# An antibody Fv against a 2Fe-2S ferredoxin-type domain

The target is a 2Fe-2S ferredoxin-type domain-containing protein from the PVC group.

Target sequence: MATCKVTFLPANVTVEVDPDDLPQRSEGEPGSLLDIALHNAVEIQHACGGNGVCGTCMVFIEAGMENLSETTEDELDTLQRRPDNATNSRLACQAVVKGDVTVRVPE

Starting Fv, numbered sequentially along each chain: VH: QVQLVESGGGVVQPGRSLRLSCAASGFWEDLLLLHWVRQAPGKGLEWVALIFRFRPKTYYSDSVKGRFTISRDNSKNTLYLQLKSLRPDDTAVYYCVGFEPDEGGTFYDHWGQGTLVTVSS VL: DIQMTQSPSSLSASIGDRVTITCRASRHIGYSLNWYQHKPGRAPKLLIYEASNLRAGVPSRFSGSGSGTDFTFTISSLQPEDFATYYCQQQGRHGLAFGGGTKVDIK

Predicted complex (target, then binder):
């Protein structure tokens, strides 16, 4: 049972998660970056409560994009309303972790 | 600007039904989250229900689950709340609330003026 | 799901006083907390969003701070129009959670 490492920057917090035993839901999709962050006291904005409609939980994936759930059309629509949207952007509330990932939380 | 106007409140006997309406003018398509919130006399604000503009998902507070139904008609720019099996403790002013995204990635909220529902025998 | 514990439930203050209201969430919610002013016969009015951001047109005497579970709302110098009930509000995935309210009355 290999765990995966989720690193949050700039806070520089690394959390080990078991993909087969994801943390209890807080906000966002179960096992999402937001869910993991809030369980580990990493602060990420989520003005819509983690429902993927507001874009305030947008983060930048610095490594391991392939280790996140696929981006849906709904997520893409929300991301493109952000002026700072980038090709490595994800909504933390929608991006479910499947392996090692490094995430930059916008300041 | 978005304006929200509630209607359909009134005095009804326990066990009866009402339908509340919330008509929107302005940018209906920009209201991504649509809520009902109520305030009973002498009490604080209480969330009632949520519907999304573009998803078929709804959520209800435990106090109304199974009795109230939130819905929308996007062609009429209107939010609805169907209140069934009304009880005296459902007596409240009912507000509709719409959340519009800000260009900066937050929300502007829009509240109606409220409509009074009184449930008494 | 989330319980918002607001205190005090009421207070009496004079014009010019500093007023402080607190709100505690039952679990970590990051910055996802708003502050509303509510006067009888009117709709609630958003003052502070995402814990500390002043909504446009709201006077600078209003402020908010905090993150995680503990949040504070402050009126630096109470004005006659500030006598109202104040609510903290969390936007959750499954709906809203309001604090019990703080009624600010004339001393």

Every structure and binding outcome here is a computed prediction, with no measurement behind it.

## CDR-H1 and CDR-H2

The first design, VH R55D, replaces a CDR-H2 arginine that hydrogen-bonds to the backbone of target N51. The predicted verdict is a large impairment. No reliable pose emerges, but aspartate cannot donate that bond, and its charge probably suits the nearby target D74 poorly.

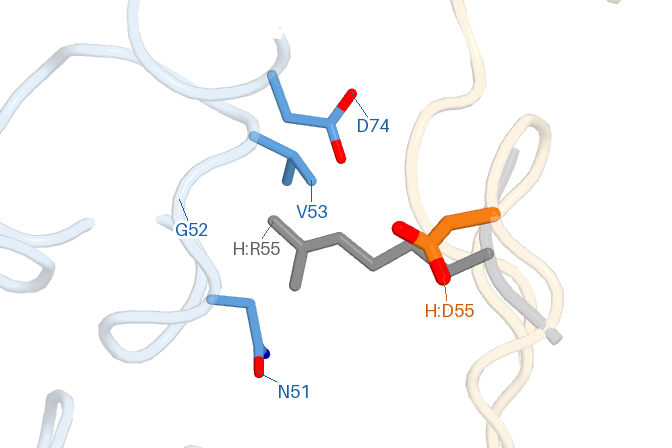
VH R55D beside target N51, G52, V53 and D74, with the old side chain gray, the new one orange and the target blue. Throughout, dashed lines are the polar contacts of just the one model drawn; the discussion ignores those that don't recur across predictions.

VH L33V shortens a CDR-H1 leucine lying against target C48 and V53. Predicted affinity falls steeply, again without a trustworthy pose. Valine may be too short to fill the space.

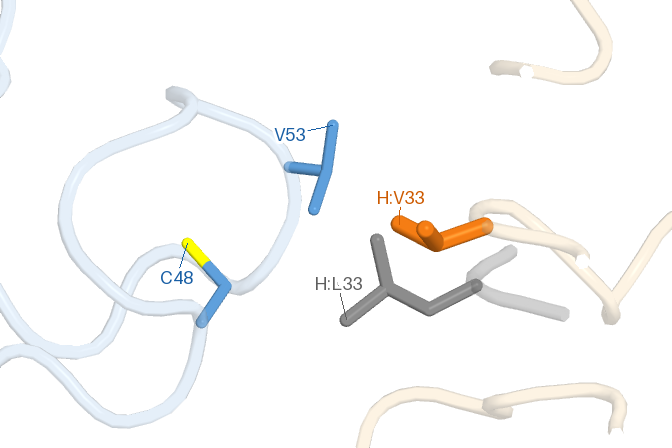
VH L33V with target C48 and V53.

VH L33I keeps that leucine's volume but moves its branch point. In the model, it binds less favorably than the starting Fv, still the current lead. Isoleucine reaches both target residues, but VH F107 loses target C48. Shape seems to matter, since both replacements branch next to the backbone.

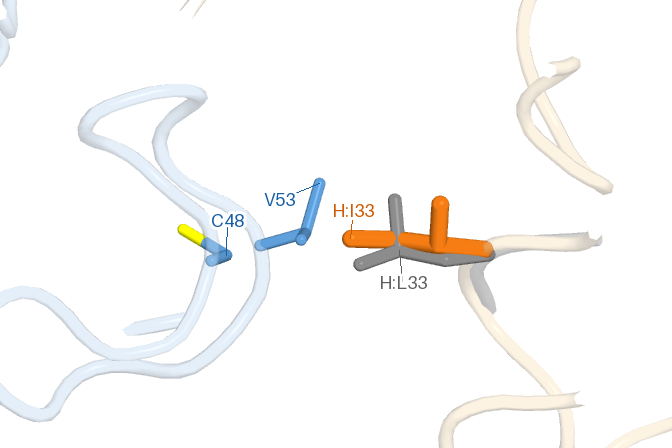
VH L33I with target C48 and V53.

VH R55H puts histidine in place of the arginine bonded to target N51. The computed consequence is a loss, with the pose uncertain. Like aspartate, histidine lacks arginine's reach and dependable positive charge, which may explain both results.

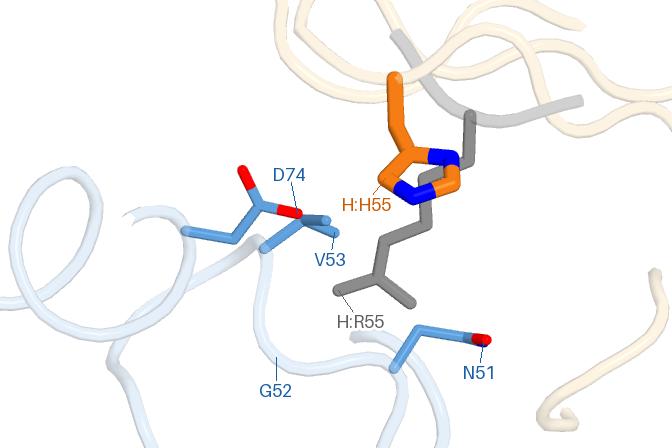
VH R55H with target N51, G52, V53 and D74.

## CDR-L1, CDR-L3 and neighboring VH loops

VL S32N changes a CDR-L1 serine that rests against target H46 and hydrogen-bonds to its backbone. The predicted outlook is strongly positive, and this becomes the current lead. Asparagine keeps both interactions, while VL E50 loses target A47. The longer amide may fit H46 better, though the contacts hardly explain so large a gain.

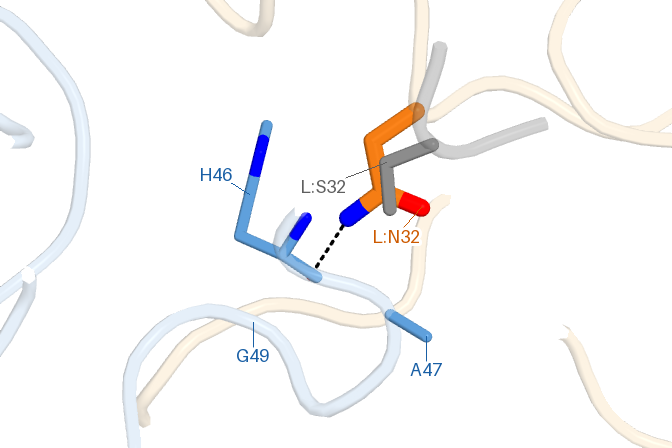
VL S32N with target H46, A47 and G49.

The next design pairs VH L33V, at the contact with target C48, with VL R93K. That CDR-L3 arginine lies along target G28 and E29, forms a salt bridge to E29, and bonds through its backbone to G49 and N51. The pair is predicted to be unfavorable. Lysine keeps the bridge and backbone bonds but packs less, and valine only grazes target V53. Given its earlier result, valine could account for the loss.

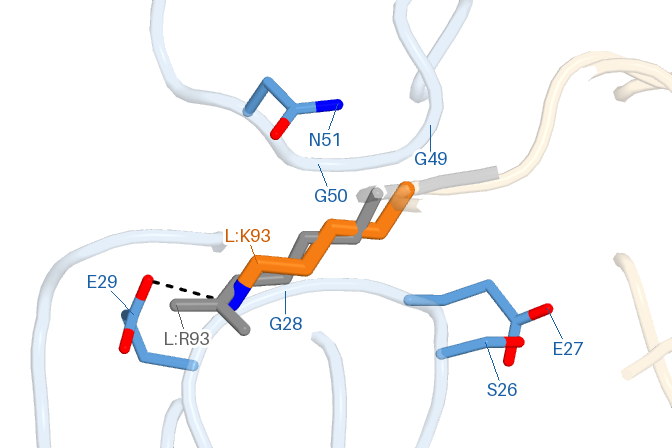
VL R93K with target E27, G28, E29, G49 and N51.

Next come VH G105E and T106S with VL Y31L and G92T. The VH and VL glycines make backbone bonds to target Q45 and N51 respectively, the threonine brushes Q45 and A47, and the tyrosine leans on E43. The predicted verdict is impairment. Leucine keeps E43 and serine remains peripheral, but both glycine bonds disappear. Added side chains may distort these loops, although no mutation is isolated.

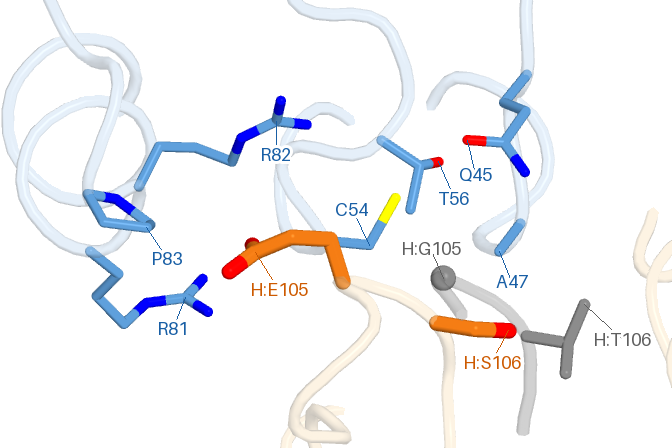
VH G105E and T106S with target Q45, A47, T56 and R82.

VH F52I and VL Y31K replace two aromatics, the first against target N51 and V53, the second against E43. Predicted affinity climbs, and both mutations enter the current lead. Isoleucine keeps only N51, lysine stays against E43, and VL S67 regains a hydrogen bond to that glutamate. A positive charge plausibly suits E43, though no salt bridge appears and either mutation could be responsible.

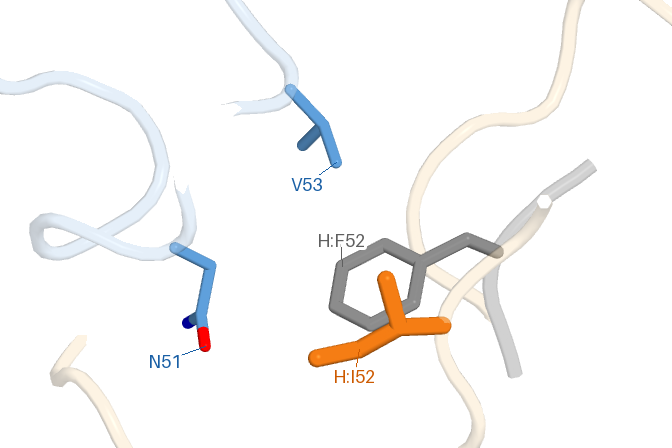
VH F52I with target N51 and V53.

## The loop from target H46 to C54

VH F107L trims a CDR-H3 phenylalanine covering target A47, C48 and C54. The modelled variant binds about as well as the current lead and is not kept. Leucine holds A47 and C48, so the ring and its reach to C54 seem dispensable.

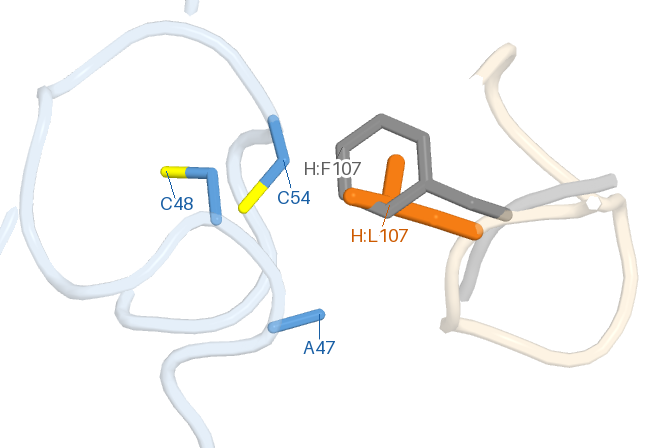
VH F107L with target A47, C48 and C54.

VH R53V and Y59Q are combined with VL G30R and R93N. The first three positions only skim the target, at V53, N51 and L38/H46 respectively, whereas VL R93 bridges to target E29 amid several backbone bonds. The computed consequence is a large loss, with no dependable pose. Removing the charge opposite E29 is the obvious suspect, but crowding from arginine at VL 30 could also contribute.

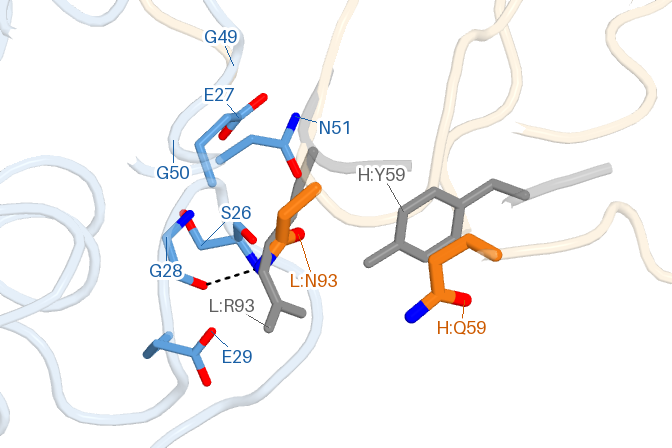
VL R93N and VH Y59Q with target E27, G28, E29, G49 and N51.

VH L32V and I52S shrink the side chains against target V53 and N51 respectively. The predicted outlook is strongly negative. Valine keeps V53, but serine leaves N51, VH R53 ends up near the like-charged target R81, and VL K31 loses target E43. Removing nonpolar bulk probably lets the Fv settle differently.

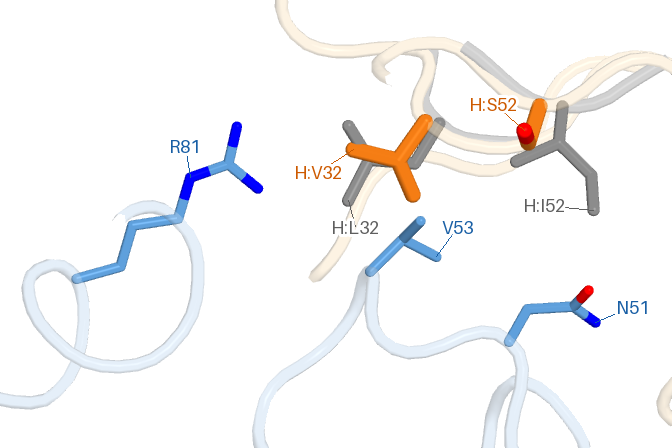
VH L32V and I52S with target N51, V53 and R81.

VL K31Y and N32S restore the starting residues opposite target E43 and H46, alongside VH T58A and VL R55A, at positions with no steady target contact. The combination is predicted to be highly unfavorable. Tyrosine still meets E43, but serine scarcely reaches H46, and VL S67 loses its bond to target E43. This fits the earlier benefit of asparagine alone.

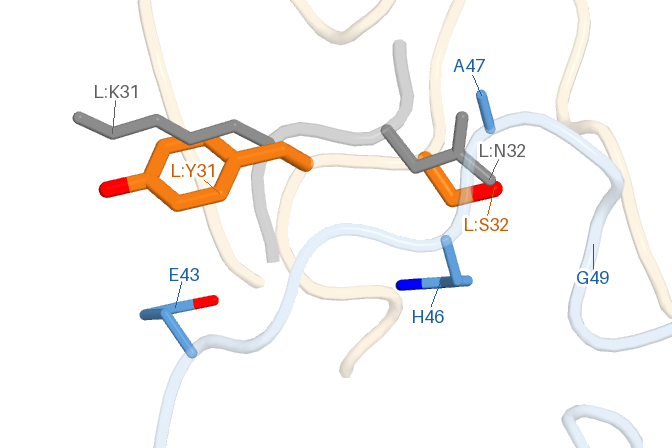
VL N32S and K31Y with target E43, H46, A47 and G49.

VL Q91V and G92S alter a glutamine against target C48 and a glycine lightly touching E27, C48, G49 and N51. The predicted verdict is impairment. Valine keeps C48 and adds G49, while serine makes the same glancing contacts, so the contacts offer no explanation. Both designs replacing VL G92 lose ground, hinting that the loop needs glycine's flexibility.

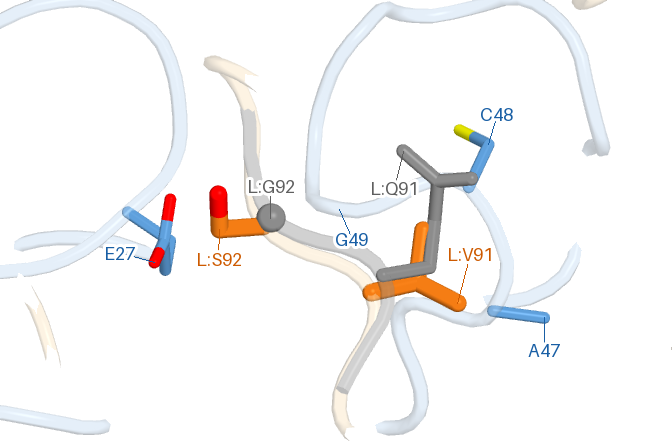
VL Q91V and G92S with target E27, A47, C48 and G49.

## CDR-H3 and the light-chain contacts

VH E29D, G104S and F107L come together with VL R55A. Of the old residues, only the phenylalanine touches the target steadily, at A47, C48 and C54. Predicted affinity rises, and the current lead takes all four mutations. VH L107 loses steady contact, but the VH S104 backbone bonds to target Q45, and VH P101 and E103 engage target R81. VH D29 and VL A55 stay clear. CDR-H3 appears to reseat itself, and since VH F107L alone was neutral, the gain probably involves the other mutations.

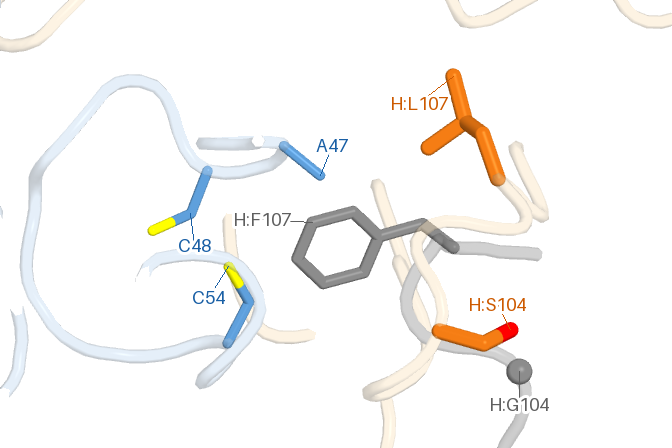
VH F107L and G104S with target A47, C48 and C54.

VH I52F and S104G with VL K31Y and N32S revert residues that meet target N51, Q45, E43 and H46 respectively. In the model, this binds far less favorably than the current lead. The aromatics add contacts and glycine keeps the Q45 bond, so that bond does not require serine. However, VL S32 bonds to target H46 without holding its backbone, and CDR-H3 lets go of target R81 and R82. Those losses probably outweigh the extra packing.

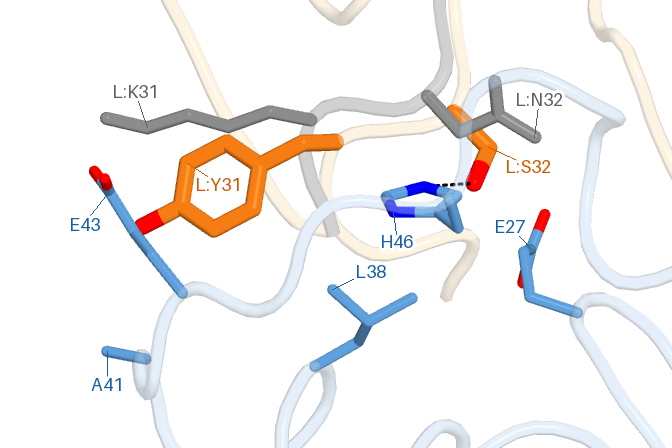
VL N32S and K31Y with target E27, L38, E43 and H46, the old binder laid onto the new pose.

## The whole interface

The best design carries VH E29D, F52I, G104S and F107L with VL Y31K, S32N and R55A. It is predicted to bind far better than the start, with a confidently modelled interface.

Final sequence: VH: QVQLVESGGGVVQPGRSLRLSCAASGFWDDLLLLHWVRQAPGKGLEWVALIIRFRPKTYYSDSVKGRFTISRDNSKNTLYLQLKSLRPDDTAVYYCVGFEPDESGTLYDHWGQGTLVTVSS VL: DIQMTQSPSSLSASIGDRVTITCRASRHIGKNLNWYQHKPGRAPKLLIYEASNLAAGVPSRFSGSGSGTDFTFTISSLQPEDFATYYCQQQGRHGLAFGGGTKVDIK

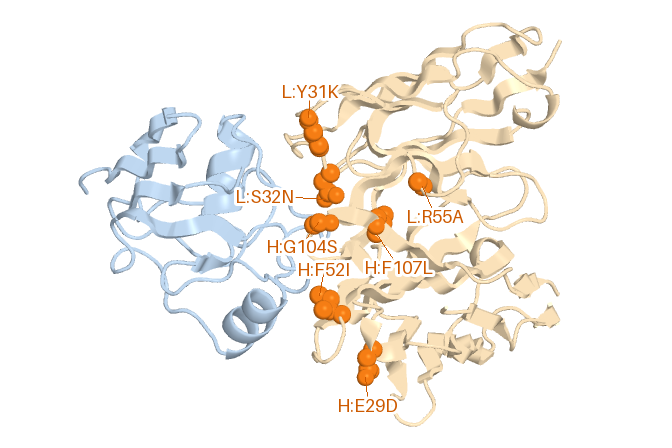
The final complex, target pale blue and binder pale orange, with side chains that differ from the start as orange spheres.

The predictions favor a binder that grips the target loop from H46 to C54 with both chains. The clearest preferences are asparagine at VL 32 for target H46, leucine at VH 33 for target C48, and arginine at VH 55, which in the final model bonds to the target's N51 and G52 backbone and bridges to D74.

Evidence from combined mutations supports nonpolar bulk at VH 32 and 52, positive residues at VL 93 and 31 facing target E29 and E43, and a CDR-H3 that reaches target Q45, R81 and R82. VH 107 does not need a ring.

The models argue against valine or isoleucine at VH 33, a short or acidic residue at VH 55, and serine at VL 32. More tentatively, they discourage shrinking VH 32 and 52 together, neutralizing VL 93, or replacing the glycines at VH 105 and VL 92.